Fitting a nanobody to the strands and helices of an SRPBCC domain

A protein surface built from strands and helices poses a mixed chemical problem. Greasy side chains lie beside charged ones, and any polar group that a binder covers gives up water and needs a new partner. Here that surface belonged to an SRPBCC domain-containing protein from Streptomyces, and the binder was a nanobody of 118 residues. All structures were computed, and the effects on binding were read from those models rather than measured.

The target sequence: MAVLQLLIRLPRPMGQVWPSLSTAEGLAAWLTPVDVLQPRLDGMVTLGELGTGRVTAWDVDRIAEYTVAGGGRLRFHLEPDGESGTLLRFTLDTDDSDDSDDESATEQRWSSRFDRLTELLAE

The starting nanobody: QVKLEESGGGLVQAGGSLRLSCAASGRTNSIYSMGWFRQTPGKERELVAAINYFDGSTHYADSVKGRFTISRDNAKSTVYLQMNSLKPEDTAVYYCAARRSLNGKLYWGPGTQVTVSS

Here is the predicted structure of the unmutated complex.
């Protein structure tokens, strides 16, 4: 029941991308301030305006998944893109079934966030 | 935004082959899927073939299965349509299309004419 799926090509190897998805400082640089992040399966996580919840998948350099307030699930899955790049598969699942869900607005918001991440990693 | 430009169309005899290319430019680092549609005058555009970059799967209209093949260049944001065993019924304007997300809007190329003479 994914609300949004994006595929983002990033210009850095997986090990250089991973900190942007897996640390409080890394996430804060492009996504949202992070008060708590326990980097392990079932760790606590507080993703600012996105809410508080748990780490629901954790595979270093490959998968970070955060399930936060309102049953929303944010999954970041990395794969190699040649020798010097990364393919990021992002999936958003939400329990927000009757919201007047503006899929266009949600897509624009996440696209802008990933534009910032792409720009950050290109520096 | 994503800009698409098709090439490779033209006139061909029935039974012949053509290869269409579609080059994407602009914000191409976030393309979810690409595909080909075709349209004859007075009819709606119909899906011909699509490739989902997210999971690698392909889809073909029944009328072209076994004759057409969609493929991509992983290093470039380019998709191809190899059209074999062409029939007069394949005559149409062929449009490249792309999406940046699962249910996102379609970005369209200007189209390329394919004419199959008997």
């Amino acid at each position: 029941m994914a609300v949004l799926q994006l595929l983002i090509r990033l210009p850095r190897p997986m090990g250089q991308v991973w900190p942007s998805l897996s640390t409080a400082e890394g996430l804060a640089a492009w996504l949202t301030p992070v008060d708590v992040l326990q980097p392990r399966l079932d760790g606590m996580v507080t993703l600012g305006e996105l809410g508080t919840g748990r780490v629901t998948a954790w595979d270093v350099d490959r998968i970070a998944e955060y399930t936060v307030a309102g049953g929303g699930r944010l999954r970041f899955h990395l794969e190699p893109d040649g020798e010097s790049g990364t393919l990021l598969r992002f999936t958003l699942d939400t329990d927000d079934s009757d919201d007047s869900d503006d899929e266009s607005a949600t897509e624009q918001r996440w696209s802008s966030r990933f534009d910032r991440l792409t720009e950050l990693l290109a520096e | 935004q994503v800009k698409l430009e098709e090439s490779g169309g033209g006139l061909v005899q029935a039974g012949g082959s053509l290869r269409l290319s579609c080059a994407a430019s602009g914000r191409t680092n976030s393309i979810y899927s690409m595909g080909w549609f075709r349209q004859t005058p007075g009819k709606e555009r119909e899906l011909v073939a699509a490739i989902n970059y997210f999971d690698g799967s392909t889809h073909y209209a029944d009328s072209v299965k076994g004759r057409f093949t969609i493929s991509r260049d992983n290093a470039k944001s380019t998709v191809y349509l190899q059209m074999n065993s062409l029939k007069p019924e394949d005559t149409a304007v062929y449009y490249c299309a792309a999406r940046r997300s699962l249910n996102g809007k379609l970005y369209w190329g200007p189209g390329t004419q394919v004419t199959v003479s008997s």

Numbering runs sequentially along each chain, with no antibody scheme. The site comprised the target's strand residues V3 to R9 and R89 to T91, plus helical E107, S111, D115 and T118. In the nanobody's CDR1, R27 formed a salt bridge with target D115, N29 held R9 and T118, and Y32 hydrogen-bonded to Q5. F54 in CDR2 lay against target Q5, L6 and R89. In CDR3, S101 hydrogen-bonded to target E107, and L102 paired its backbone with that of Q5. Each round mutated the best nanobody so far, called the reference, and was compared with it.

The first round tried Y53→D, which came out ahead in the prediction and became the reference. The tyrosine in CDR2 had only grazed target L7 and R89. The aspartate grazed these and R9, while the nanobody's N74 settled against R9. A negative charge near arginines may have helped, although no salt bridge appeared.

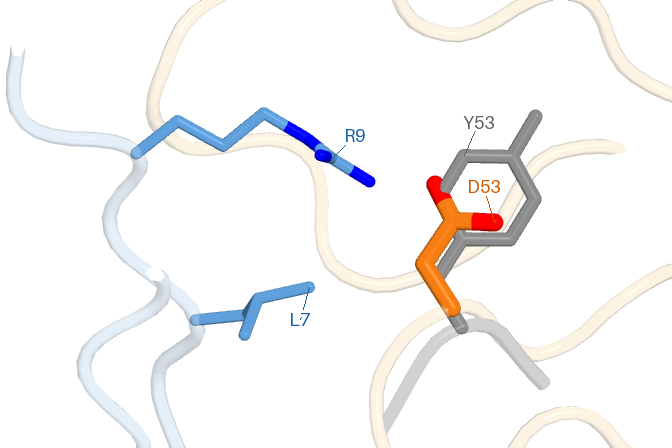
Y53→D near target L7 and R9, with the old side chain gray, the new one orange and target residues blue. In every panel, a dashed line is a polar contact in that particular model; a bond that most other predictions lack is treated as absent in the text.

With N29→V, the design was predicted to bind far worse. The asparagine had paired backbones with target R9, packed against it, and used its side chain to hydrogen-bond to the R9 backbone and to T118. Valine has no polar side-chain group, and the model could not place the variant reliably.

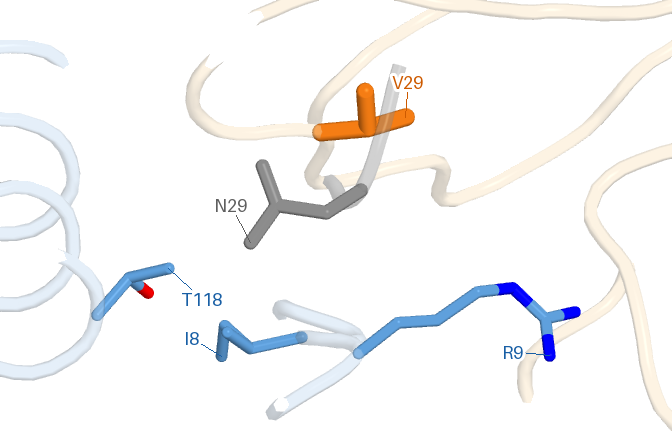
N29→V beside target I8, R9 and T118.

N29→F also fell far behind in the prediction. Again no dependable complex emerged. Since neither a small hydrophobe nor an aromatic ring replaced asparagine, its amide probably mattered more than filling space beside target R9.

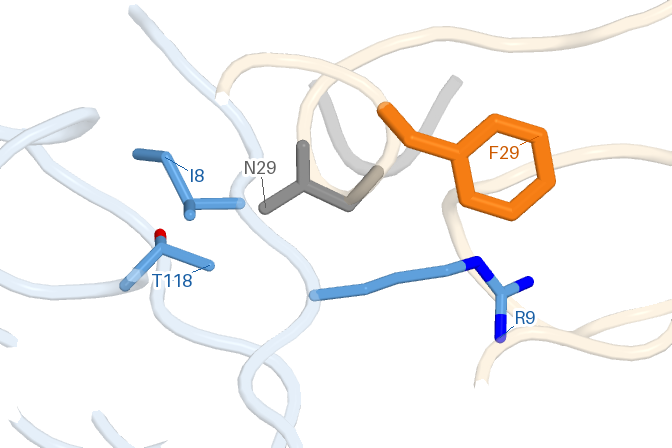
N29→F beside target I8, R9 and T118.

In CDR3, L102→F weakened the modelled interaction. Leucine had rested on target Q5 while their backbones paired, but with phenylalanine the binding geometry became uncertain. The ring may have been awkward so close to the strand.

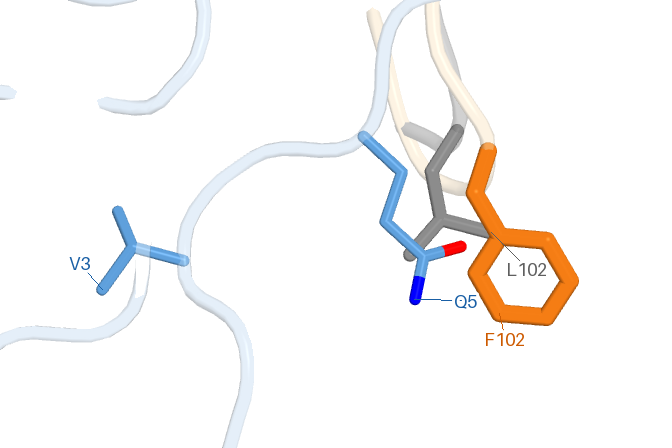
L102→F next to target V3 and Q5.

The next round, L102→N, was predicted to bind far better and gave a new reference. Asparagine kept the backbone pairing and packing with target Q5, added packing on L4, and hydrogen-bonded through its side chain to the backbone of V3 and Q5. Similar to leucine in size, it apparently succeeded by satisfying polar groups that leucine could only cover.

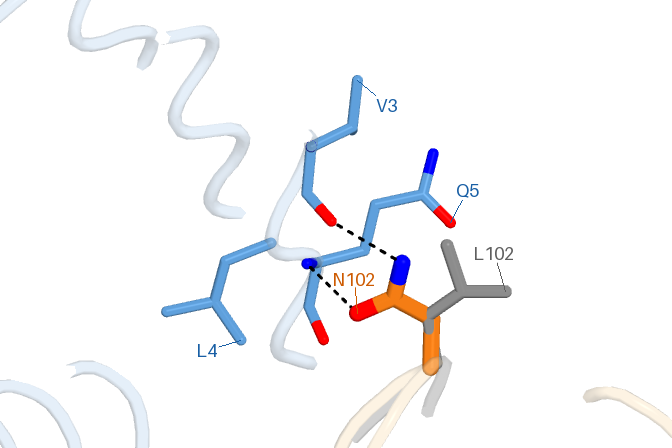
L102→N next to target V3, L4 and Q5.

I31→A/F54→S made binding far less likely, by the model. I31 had merely brushed target L7, whereas F54 had packed on Q5, L6 and R89, with a hydrogen bond from its backbone to R89. The variant had no trustworthy placement. Losing the ring seemed the likelier cause, but the mutations were not separated.

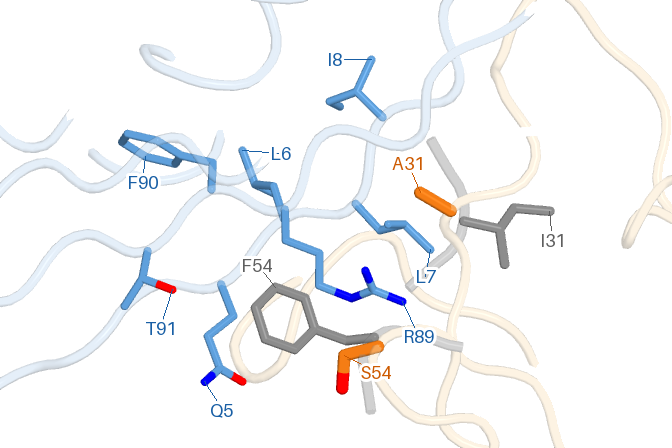
I31→A/F54→S laid onto the earlier design's pose, near target Q5 to I8 and R89 to T91.

N103→S left predicted binding about the same, and the reference stayed. The asparagine had lightly touched target V3, E103 and E107, and serine lightly touched L4 and E103. This CDR3 side chain appeared to carry little of the interface.

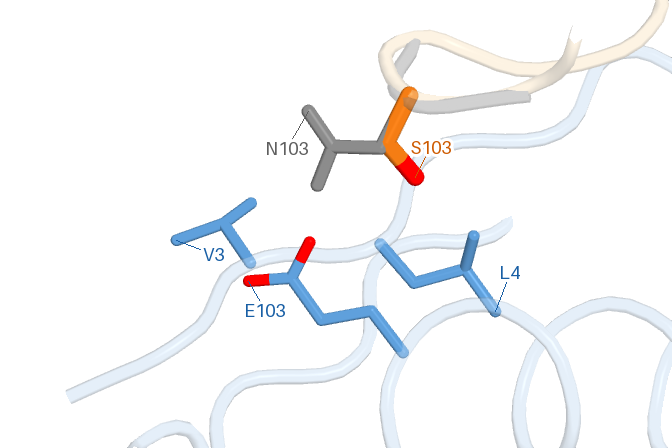
N103→S near target V3, L4 and E103.

The pair Y32→N/R100→K came out behind in the prediction. Tyrosine had packed on target Q5 and hydrogen-bonded to it, while asparagine made only a bond to its backbone. In the reference, R100 of CDR3 had a salt bridge with target D115; lysine kept the charge but lost the bridge, skimming Q5, L6 and E107. Either change could have been responsible.

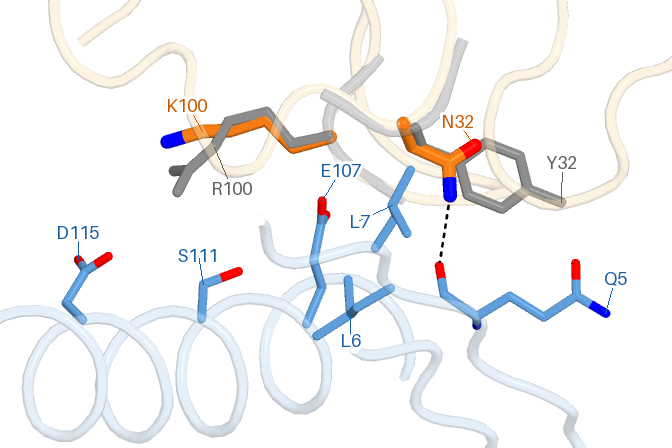
Y32→N/R100→K among target Q5, L6, L7, E107, S111 and D115.

On its own, F54→H made the modelled interaction far weaker. Histidine packed on target L7, L87 and R89 and hydrogen-bonded to R89, but gave up the packing on Q5 and L6 and the bond from its own backbone. The nanobody's R27 gained contact with target E119, and its Y32 with L7, without making up the loss. A smaller, more polar ring seemed to seat the loop less well.

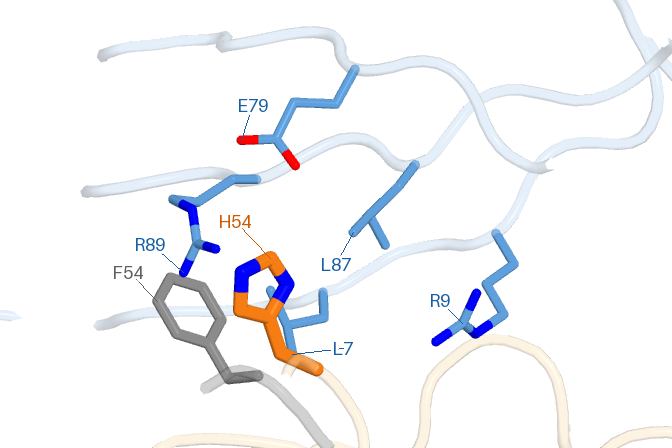
F54→H with the old binder laid onto the new pose, near target L7, R9, E79, L87 and R89.

S101→M/N102→T was predicted to bind far worse. Methionine removed the hydroxyl suited to bonding with target E107, and threonine removed the amide that had reached the V3 and Q5 backbone. With no reliable complex to inspect, their shares of the loss remained unknown.

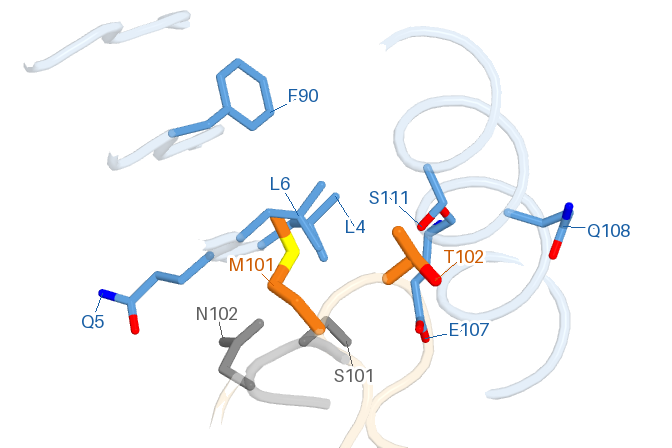
S101→M/N102→T laid onto the earlier design's pose, near target L4, Q5, L6, E107 and S111.

N29→E/F54→R likewise ended far behind in the prediction. Its position on the target was unresolved. Glutamate could not donate hydrogen bonds as asparagine had at target R9, and arginine would have brought positive charge beside target R89. Both were plausible liabilities, and neither was tested alone.

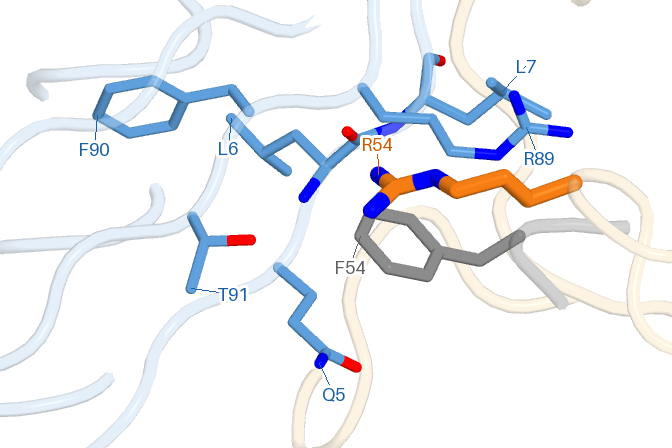
F54→R, from the N29→E/F54→R variant, laid onto the earlier design's pose near target Q5, L6, L7 and R89.

With S30→T/R100→L, the modelled interaction got stronger, and this design became the reference. Serine in CDR1 had brushed target L7 and I8, and threonine brushed only L7. Leucine gave up the salt bridge to target D115 for a faint touch on L6, and the nanobody's N29 lost its bond to T118. The contacts did not explain the gain, nor could either mutation be credited, but those lost bonds were evidently dispensable here.

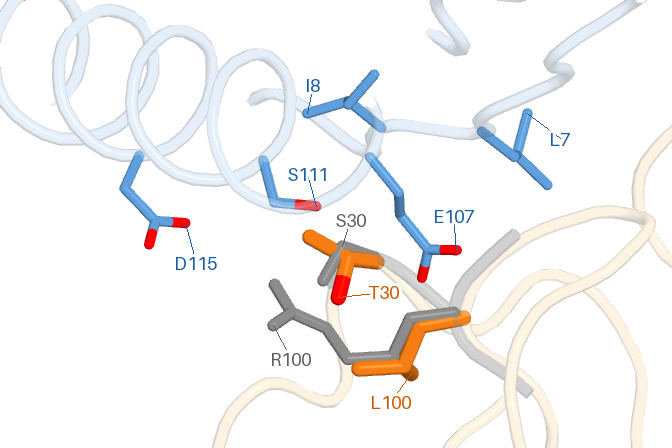
S30→T/R100→L near target L7, I8, E107, S111 and D115.

N102→I left the design far less likely to bind, by the model. The amide that had bonded to the target's V3 and Q5 backbone gave way to a branched hydrocarbon, and no convincing complex was found. Those hydrogen bonds again looked important.

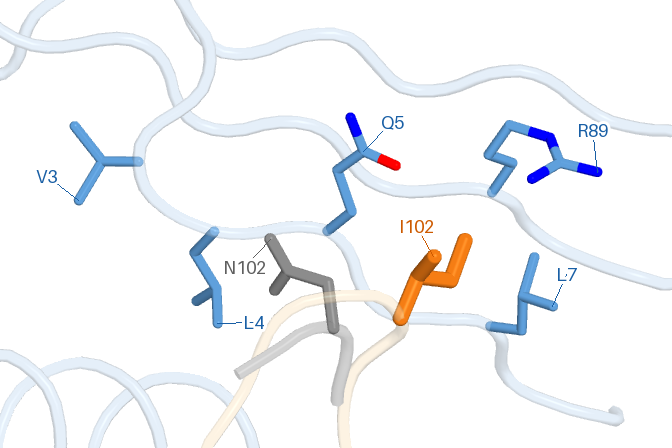
N102→I near target V3, L4, Q5, L7 and R89.

For S101→G/N102→R, predicted binding was far worse. Glycine lost the hydrogen bond to target E107. Arginine kept the backbone pairing and packing with Q5 but not the side-chain bonds to the strand, perhaps because it was too long. New hydrogen bonds from the nanobody's N103 to target V3 and from its G104 to E107 did not rescue the pair.

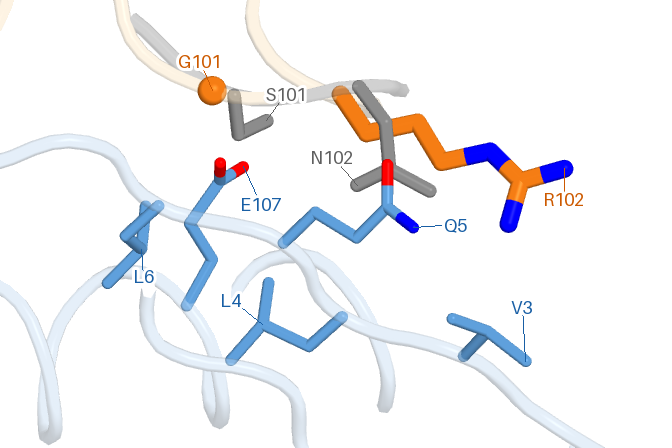
S101→G/N102→R beside target V3 to L6 and E107.

T28→D/N102→L came out far behind in the prediction. Position 28 in CDR1 had no lasting target contact before or after. Leucine packed on target V3 and Q5 and kept the backbone pairing, and the nanobody's T30 gained packing on I8, but the amide's bonds were gone. The earlier comparison of leucine with asparagine pointed to position 102 as the likely cause.

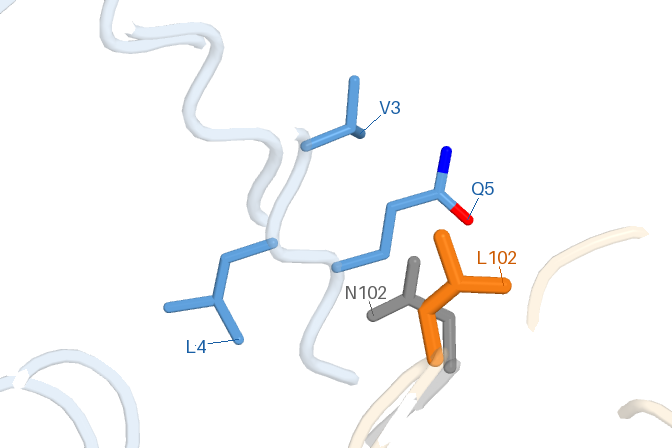
N102→L, from the T28→D/N102→L variant, beside target V3, L4 and Q5.

The modelled interaction got far weaker with F54→H/G104→A. Histidine again left target Q5 and L6, packing on L7 and R89 and bonding to R89. Position 104 in CDR3 only grazed target E107 either way. The nanobody's N29 regained its bond to T118 and Y32 packed on L7, yet the result echoed that of histidine alone.

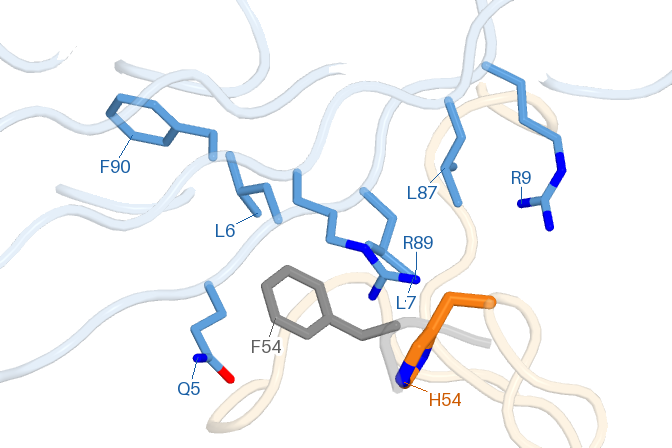
F54→H, from the F54→H/G104→A variant, near target Q5, L6, L7, R9, L87 and R89.

N102→V was predicted to bind far worse. Valine preserved the backbone pairing and packing with target Q5, but lost the packing on L4 and the side-chain bonds to V3 and Q5. Backbone pairing alone thus seemed unable to match what asparagine offered.

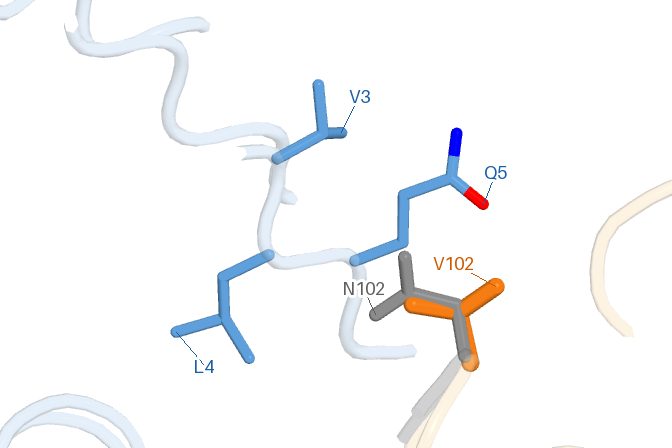
N102→V beside target V3, L4 and Q5.

The best design overall carried S30→T/Y53→D/R100→L/L102→N. It had a confidently modelled interface and was predicted to bind far better than the starting nanobody.

Its sequence: QVKLEESGGGLVQAGGSLRLSCAASGRTNTIYSMGWFRQTPGKERELVAAINDFDGSTHYADSVKGRFTISRDNAKSTVYLQMNSLKPEDTAVYYCAARLSNNGKLYWGPGTQVTVSS

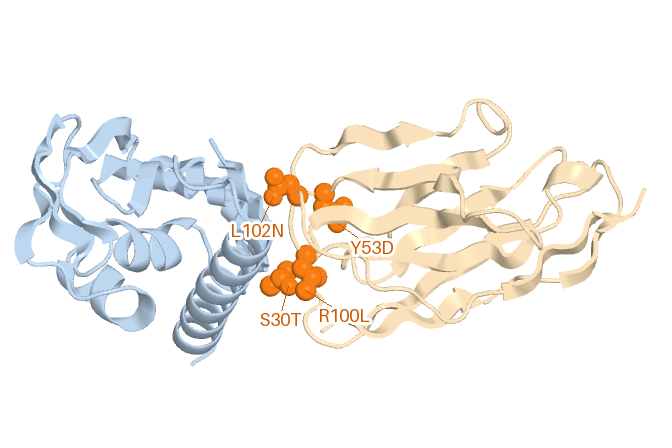
The whole final complex, with the target pale blue, the nanobody pale orange and side chains that differ from the start as orange spheres.

Taken together, the predictions favored a binder that gripped the target's V3 to R9 strand through its backbone. They favored short amides at nanobody positions 102 and 29, bonding to target V3 and Q5 at one end and R9 at the other, and phenylalanine at 54 against Q5, L6 and R89. The nanobody's R27, Y32 and S101 supplied a positive charge for target D115, an aromatic hydroxyl for Q5 and a small hydroxyl for E107, though none was mutated alone. Aspartate was preferred to tyrosine at 53, position 103 tolerated serine, and 100 did not need a charge. The changes to avoid, by these predictions, were hydrophobic replacements for the asparagines at 29 and 102, and a smaller or more polar residue at 54.